Student: The target is the bacterial ribonuclease VapC: MRVFLDTNVLVAAFATRGLCADVLRDVLAEHELVVGEVVLAELGRALTRRLRLPETAVEEILEFLREHEVVPKPKEPASLPVRDLADRWILASALAARANVLITGDRDLLDIAAPAPLRILDPRAFWELARRRR

The starting nanobody is: QVQLVESGGGLVQVGGSLRLSCVVSGSKFRLYFMGWYRQAPGKRREMVADIIVSISPHYAGSVKGRFTISRDNAKKTSYLQMNNVKPEDTGVYYCRLVPRSGYWGQGTQVTVSS

Predicted complex (target, then binder):
């Protein structure tokens, strides 16, 4: 599957061992990671400012992610009635990437998952599916 | 063409140590995500350890505290240090490089004997 991870899932994956790190490992091993420029920009800022990672570590993470398919920022945000503009850009990026799955912890995105052309799952839901396939 | 070659396997006594190496050759690539997997006869290949860019190494519960994964990007090599080995550690050990569709080595046999 083509899997798009939102920014906060990636931040959590690089911050500590846990569910999001396990999800990232499974996506990298068993699926196709697709990434948006919007997400990379947000991630770079979060890794630097929130996690206070050294500049060299941030650069390595971003360089690694850029080895995967990276879609440019879409011309328009998603037209869905979501108040948070950032969520609309994430959704638009996942759609532009032709992602089969968007993984997010954001309730606003999860709440609009029905009848979307892609699956919107939280990290726990995706991980439970991955375990059953093993 | 990317090739992964494992070495360092062999016979080891219970409680002993081995160090496995995986040399990666071929086209340009970076060792940002390296993993070690193992397969016992009649079982599925299972993850043993992996190391991803700037993330603490991750281990299967059965090997945590006994095995250590590392990488040397200059030598294009990943290592698996196996300490205090147990009979259940017997199997074929594979390294994996995980950009895109992933690459696998041919494997190296580890046999733990009493």
């Amino acid at each position: 599957m083509r899997v798009f991870l939102d920014t906060n899932v990636l931040v959590a994956a690089f911050a500590t061992r846990g569910l999001c790190a396990d999800v990232l490992r499974d996506v990298l091993a068993e699926h196709e990671l697709v990434v948006g420029e919007v997400v990379l920009a947000e991630l770079g800022r979060a890794l630097t400012r929130r996690l206070r990672l050294p500049e060299t570590a941030v650069e390595e993470i971003l360089e690694f992610l850029r080895e995967h398919e990276v879609v440019p920022k879409p011309k328009e945000p998603a037209s869905l009635p979501v108040r948070d503009l950032a969520d609309r850009w994430i959704l638009a990026s996942a759609l532009a990437a032709r992602a089969n799955v968007l993984i997010t912890g954001d309730r606003d995105l999860l709440d609009i998952a029905a009848p979307a052309p892609l699956r919107i799952l939280d990290p726990r839901a995706f991980w439970e599916l991955a375990r059953r396939r093993r | 063409q990317v090739q992964l070659v494992e070495s360092g396997g062999g016979l080891v006594q219970v409680g002993g140590s081995l160090r496995l190496s995986c040399v990666v050759s071929g086209s340009k690539f970076r060792l940002y995500f390296m993993g070690w997997y193992r397969q016992a006869p009649g079982k599925r290949r299972e993850m043993v350890a992996d190391i991803i860019v700037s993330i603490s190494p991750h281990y299967a519960g059965s090997v945590k505290g006994r095995f250590t994964i590392s990488r040397d990007n200059a030598k294009k090599t990943s290592y698996l240090q196996m300490n205090n080995v147990k009979p259940e550690d017997t199997g074929v050990y594979y390294c994996r490089l995980v950009p895109r569709s992933g690459y696998w080595g041919q494997g190296t046999q580890v046999t733990v004997s009493s």

Tutor: All structures and outcomes here are computed rather than measured, with each change judged by how a prediction model rates the interface.

Student: Numbering straight along each chain, what does Arg100Leu do in the binder's CDR3?

Tutor: Arg100 has no stable contact with the target, yet replacing it is expected to reduce affinity sharply. The model can no longer place the binder reliably. The contacts don't explain this, though positive charge may help near the target's acidic residues.

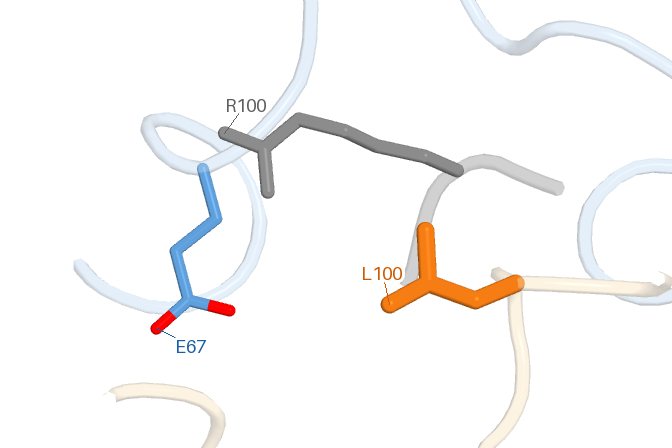
Arg100Leu overlaid on the starting pose near target Glu67, with the old side chain gray, the new one orange and target residues blue. Dashes in these pictures mark polar contacts in a single prediction; the discussion ignores those that don't recur across predictions.

Student: What about Arg30Thr in CDR1, together with Arg96Lys and Arg100Ile in CDR3?

Tutor: Arg30 forms a salt bridge with target Glu63, and Arg96 rests against target Ala29, hydrogen-bonding to its backbone. Arg100 has no regular partner. This variant comes out far behind in the prediction, with no dependable placement. Losing Arg100 might be enough, so the other changes can't be judged.

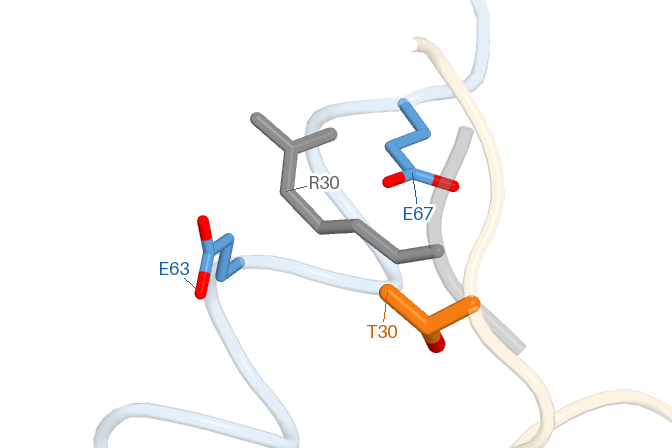
Arg30Thr overlaid on the starting pose, with target Glu63 and Glu67.

Student: In CDR2, Ile52 lies against target Arg25. How does Ile52Ser fare?

Tutor: The modelled interface deteriorates severely, and the binder's position becomes uncertain. Serine is small and polar, so this site probably needs nonpolar bulk. The starting design remains the baseline.

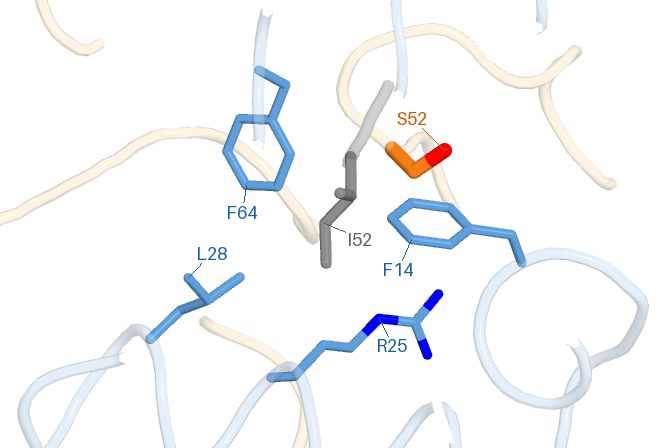
Ile52Ser with target Phe14, Arg25, Leu28 and Phe64.

Student: And Ile52Leu with His58Arg and Pro99Thr?

Tutor: Ile52 and His58, both in CDR2, contact target Arg25, the histidine also through a hydrogen bond. Pro99 in CDR3 grazes target Glu67. Together the changes are expected to enhance affinity, and they enter the baseline. Leu52 reaches target Leu24, Leu28 and Phe64, Arg58 lies against Arg25 despite their like charges, and Thr99 just brushes Leu28. Binder Arg100 also meets target Glu32. Leucine's fit among hydrophobic side chains is a plausible cause, but no change is isolated.

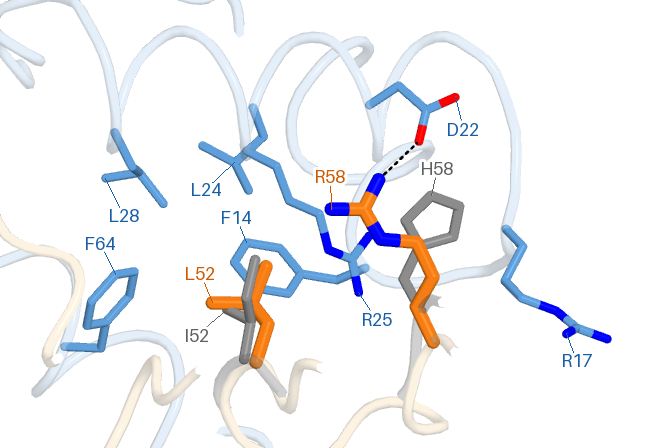
Ile52Leu and His58Arg with target residues including Asp22, Leu24, Arg25, Leu28 and Phe64.

Student: Phe29 in the binder's CDR1 has no lasting target contact. What happens with Phe29Ser?

Tutor: The modelled interface improves, and Ser29 joins the baseline. Its hydroxyl hydrogen-bonds to target Glu67, so the gain probably comes from giving that carboxylate a small polar partner.

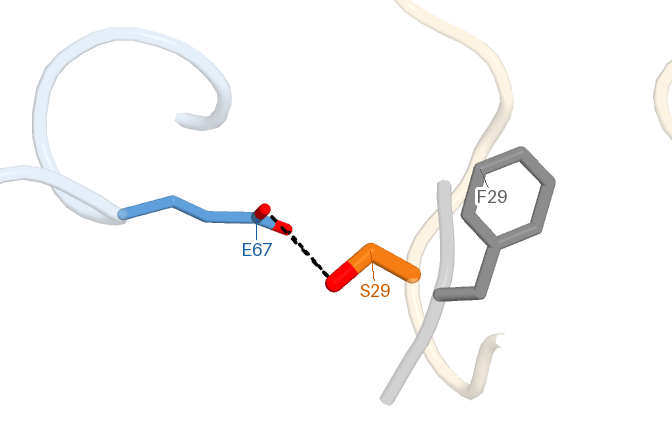
Phe29Ser with target Glu67.

Student: How about Ser29Arg, Leu52Val and Ser54Leu together?

Tutor: Ser29 hydrogen-bonds to target Glu67, and Ser54 in CDR2 to target Glu60. Leu52 touches target Leu24, Arg25, Leu28 and Phe64. The variant comes out behind. Arg29 makes a salt bridge with Glu67 and Leu54 meets target Ala57 and Ile61, but the shorter Val52 only skims Arg25 and Leu28. Thinner packing and the missing Glu60 bond may outweigh the new contacts.

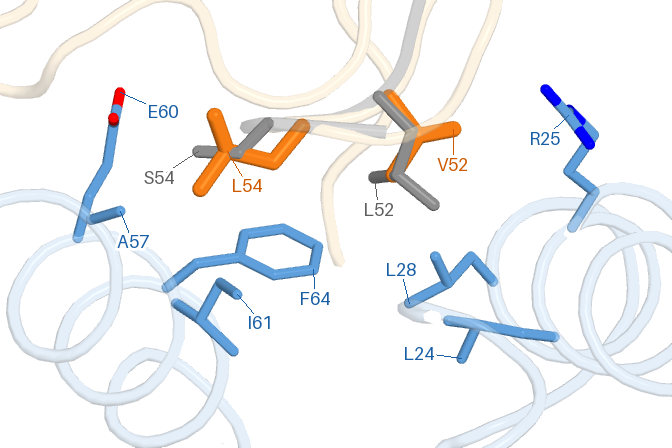
Leu52Val and Ser54Leu with target residues including Leu28, Ala57, Glu60, Ile61 and Phe64.

Student: What do Arg30Asp, Met34Ile and Thr99Ile do?

Tutor: In this baseline Arg30 pairs with target Glu60, Met34 in CDR1 has no consistent contact, and Thr99 brushes target Leu28 and Ala29. Predicted affinity is about the same, so the baseline stands. Asp30 sits near the like-charged Glu60, Ile34 stays out of contact, and Ile99 grazes target Glu67. Binder Ser54 loses its bond to Glu60 and Arg100 its salt bridge to target Glu32, while Ile55 gains target Ala13. The contacts don't explain this tolerance, but Arg30's salt bridge seems dispensable here.

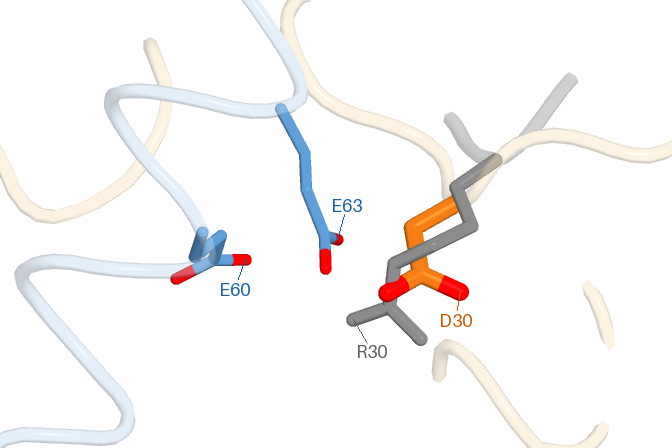
Arg30Asp with target Glu60 and Glu63.

Student: What about Tyr32Phe and Phe33Met in CDR1, with Ser54Pro?

Tutor: Tyr32 lies against target Glu63, Phe64 and Glu67 and hydrogen-bonds to Glu63. Phe33 covers target Arg25 and Leu28, and Ser54 bonds to target Glu60. The modelled interface deteriorates greatly. Phe32 touches Glu60 and Phe64, Met33 keeps the old partners, and Pro54 meets target Phe14 and Ile61. Removing both hydroxyls removes their bonds to the glutamates, a likely cost, though losing the ring at 33 or stiffening CDR2 could also matter.

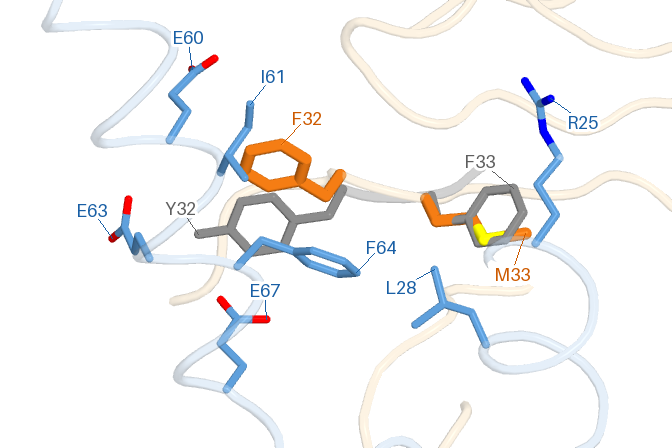
Tyr32Phe and Phe33Met with target residues including Arg25, Leu28, Glu60, Glu63 and Phe64.

Student: Binder Thr99 only lightly touches target Leu28 and Ala29. What does Thr99Tyr do?

Tutor: The prediction is essentially level, and threonine stays. Tyr99 merely grazes target Glu67, suggesting a peripheral position. Binder Ser56 gains target Arg17, while Leu52 loses target Arg25 and Tyr32 loses target Glu63, so that hydrogen bond is apparently not essential by itself.

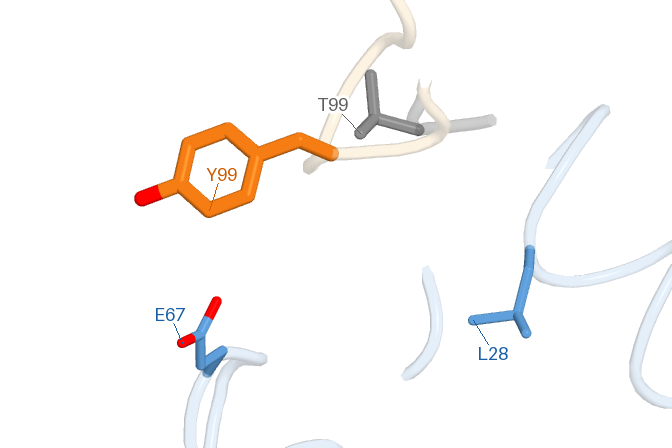
Thr99Tyr with target Leu28 and Glu67.

Student: And Phe33Trp, Val53Ile and Arg58Leu?

Tutor: Phe33 rests on target Arg25 and Leu28, and Val53 in CDR2 on target Glu60, Ile61 and Phe64. Arg58 touches Arg25 and forms a salt bridge with target Asp22. This set is expected to reduce affinity greatly. Trp33 and Ile53 keep their partners, Ile53 adding target Phe14, but Leu58 loses the salt bridge and hardly reaches Arg25. Binder Leu52 also loses Arg25, and Val98 loses target Ala29. The missing charge pair or crowding by larger side chains could be responsible.

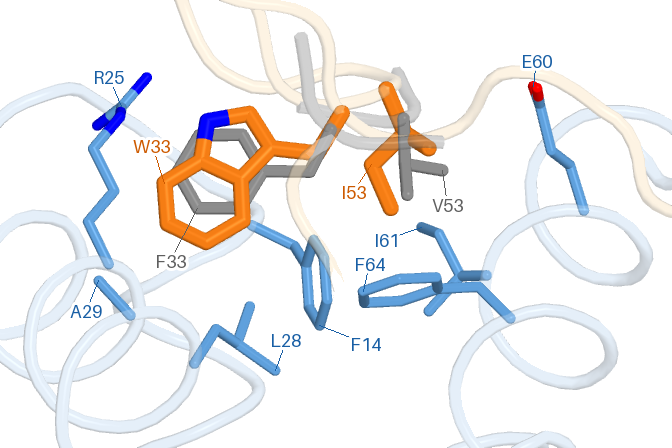
Val53Ile and Phe33Trp with target residues including Phe14, Arg25, Leu28, Ile61 and Phe64.

Student: Binder Ser29 hydrogen-bonds to target Glu67. How does Ser29Tyr compare?

Tutor: It comes out behind. Tyr29 leans on Glu67 without the hydrogen bond, and binder Arg30 and Ser54 lose their bonds to target Glu60. Since serine also beats phenylalanine, and the variant with arginine trails, a small side chain seems to fit best.

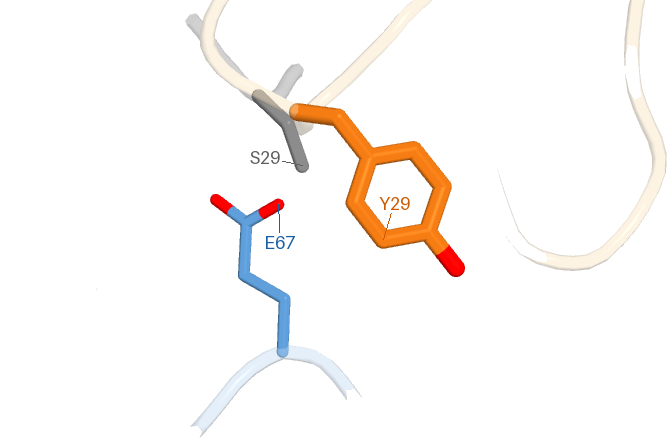
Ser29Tyr with target Glu67.

Student: Pro57 in CDR2 makes slight contact with target Arg17. What happens with Pro57Trp?

Tutor: This is expected to enhance affinity, and Trp57 is carried forward. The ring only brushes target Arg17 and Arg25, but its neighbours adjust: binder Asp50 settles against Arg25, Leu52 reaches target Phe14, and Ser54 adds a backbone hydrogen bond with target Glu60, which Arg30 releases. The benefit may be indirect, with CDR2 seating better without the proline.

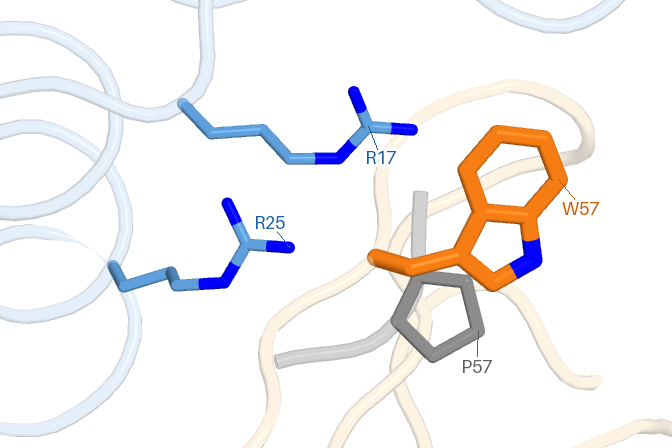
Pro57Trp with target Arg17 and Arg25.

Student: What about Arg30Tyr, Val53Phe and Ser54His?

Tutor: Arg30 now pairs with target Glu63. Val53 sits among target Phe14, Glu60, Ile61 and Phe64, and Ser54 hydrogen-bonds to Glu60. The variant falls far behind in the prediction, and the binder shifts on the target. Phe53 keeps the hydrophobic partners, but Tyr30 scarcely reaches Glu63 and His54 only grazes target Arg17. Binder Tyr32 loses Glu63 and target Glu67. The added rings may be too bulky for the original fit, though none can be singled out.

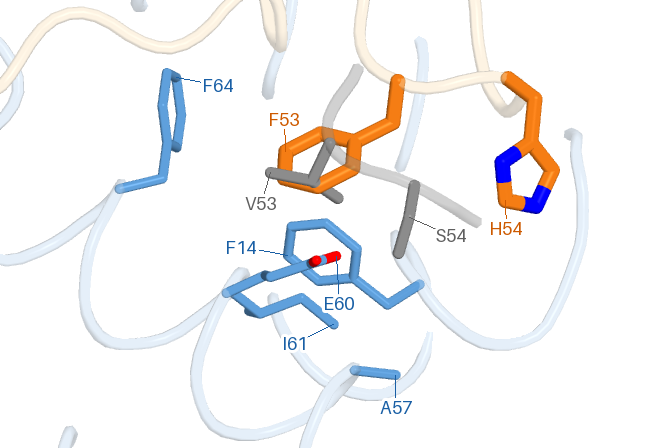
Val53Phe and Ser54His with target Phe14, Ala57, Glu60, Ile61 and Phe64.

Student: In this baseline, binder Arg96 just skims target Ala29. What does Arg96Gly do?

Tutor: The modelled interface deteriorates. Gly96 has no stable contact, but so small a loss hardly explains the result. Glycine may loosen the base of CDR3, or the positive charge may matter.

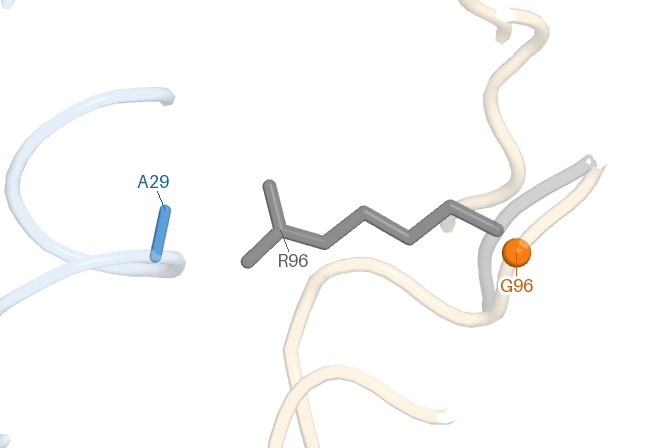
Arg96Gly with target Ala29.

Student: How do Tyr32Trp, Phe33Leu and Leu52Pro fare together?

Tutor: Tyr32 spans target Glu60, Glu63, Phe64 and Glu67, with a hydrogen bond to Glu63. Phe33 covers target Arg25 and Leu28, and Leu52 contacts target Phe14, Leu24, Leu28 and Phe64. Predicted affinity drops steeply, and the model finds no reliable arrangement. Central contacts are all altered at once, and proline may distort CDR2, so the cause can't be assigned.

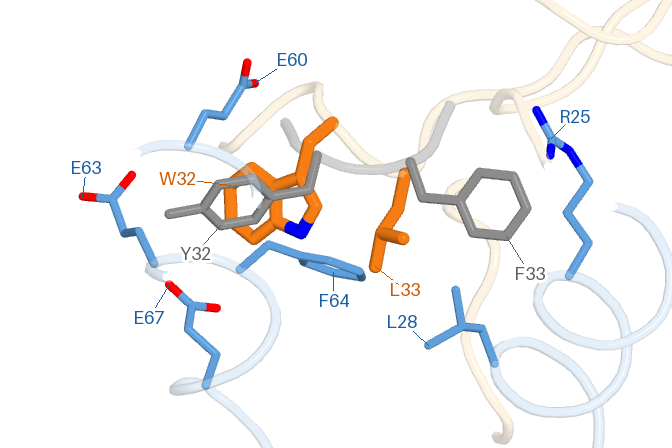
Tyr32Trp and Phe33Leu overlaid on the baseline pose, with target residues including Arg25, Leu28, Glu63 and Phe64.

Student: And Phe33Glu alone, given that the ring lies on target Arg25 and Leu28?

Tutor: It comes out far behind. Glu33 forms no salt bridge with Arg25, leaving both old partners and touching target Phe64 instead. Binder Ser29 loses its bond to target Glu67, and Leu52 loses target Phe14. A carboxylate probably suits this hydrophobic spot poorly, whereas a ring can cover both leucine and the arginine's nonpolar stem.

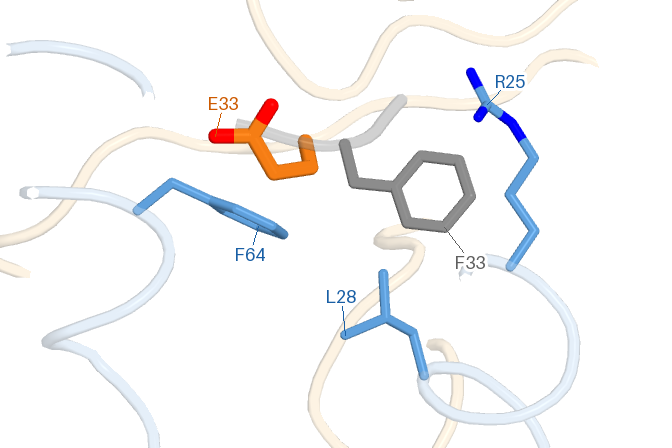
Phe33Glu with target Arg25, Leu28 and Phe64.

Student: Binder Tyr32 lies on target Phe64 among Glu60, Glu63 and Glu67. What does Tyr32Lys do?

Tutor: It is expected to reduce affinity. Lys32 forms a salt bridge with Glu67 and still touches Glu63 and Phe64, but the hydrogen bond to Glu63 goes, as does binder Ser29's to Glu67. A charge pair apparently can't replace tyrosine's broad ring and hydroxyl together.

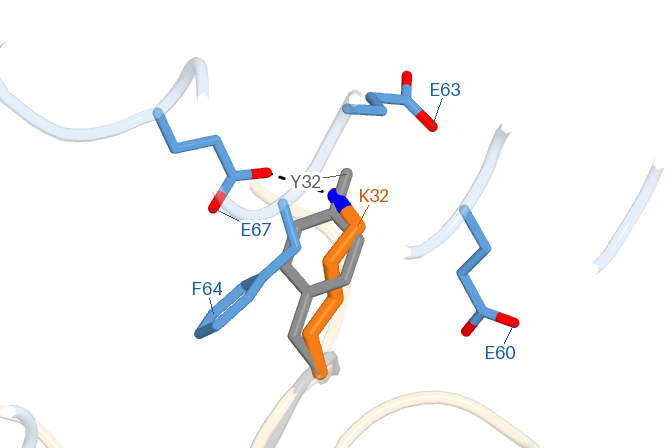
Tyr32Lys with target Glu60, Glu63, Phe64 and Glu67.

Student: What about Val53Ala, where the binder's valine touches target Phe14, Glu60, Ile61 and Phe64?

Tutor: The modelled interface deteriorates. Ala53 retains only Glu60, so it is probably too short to fill the space between the hydrophobic side chains.

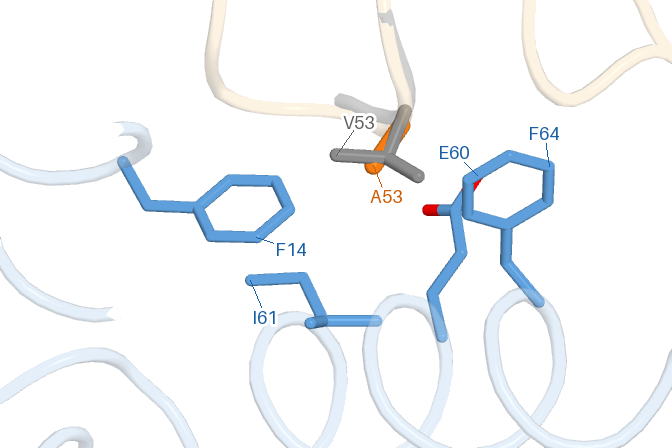
Val53Ala with target Phe14, Glu60, Ile61 and Phe64.

Student: Which design is best overall?

Tutor: The one carrying Phe29Ser, Ile52Leu, Pro57Trp, His58Arg and Pro99Thr. It comes out far ahead of the start, with a confidently predicted interface: QVQLVESGGGLVQVGGSLRLSCVVSGSKSRLYFMGWYRQAPGKRREMVADILVSISWRYAGSVKGRFTISRDNAKKTSYLQMNNVKPEDTGVYYCRLVTRSGYWGQGTQVTVSS

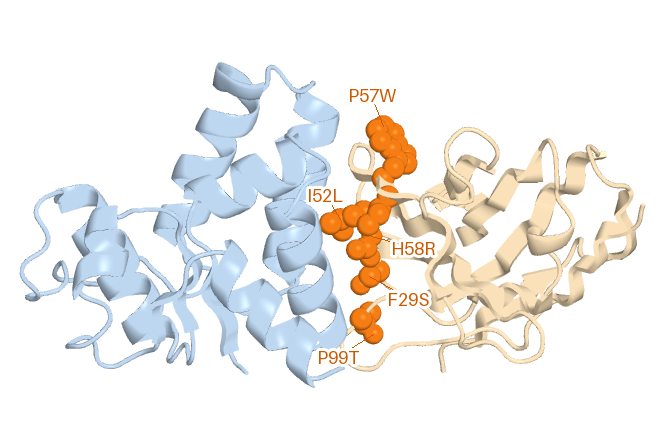
The final complex, with the target pale blue, the binder pale orange and the changed side chains as orange spheres.

Student: So what does this target want from a binder?

Tutor: The predictions favor closely fitted nonpolar side chains over the target's helical patch of Phe14, Leu24, Leu28, Ile61 and Phe64. The binder supplies Phe33, Leu52 and Val53, supported by Ile55.

Around that core, they favor hydroxyl groups facing the target's glutamates: binder Ser29 at Glu67, Tyr32 at Glu63 with its ring on Phe64, and Ser54 at Glu60. In the final model, binder Asp50 and Ser56 hold target Arg25, while binder Arg58, Arg71 and Arg100 pair with target Asp22, Glu60 and Glu32, respectively. Most of those pairs are not tested individually. Tryptophan is preferred to proline at binder position 57, and positions 30 and 99 appear more forgiving.

The predictions disfavor shrinking binder residues 52 or 53, putting a charge in place of the ring at 32 or 33, and large rings at 29. They also warn against stripping away Arg96 or Arg100, even where those arginines show little direct contact.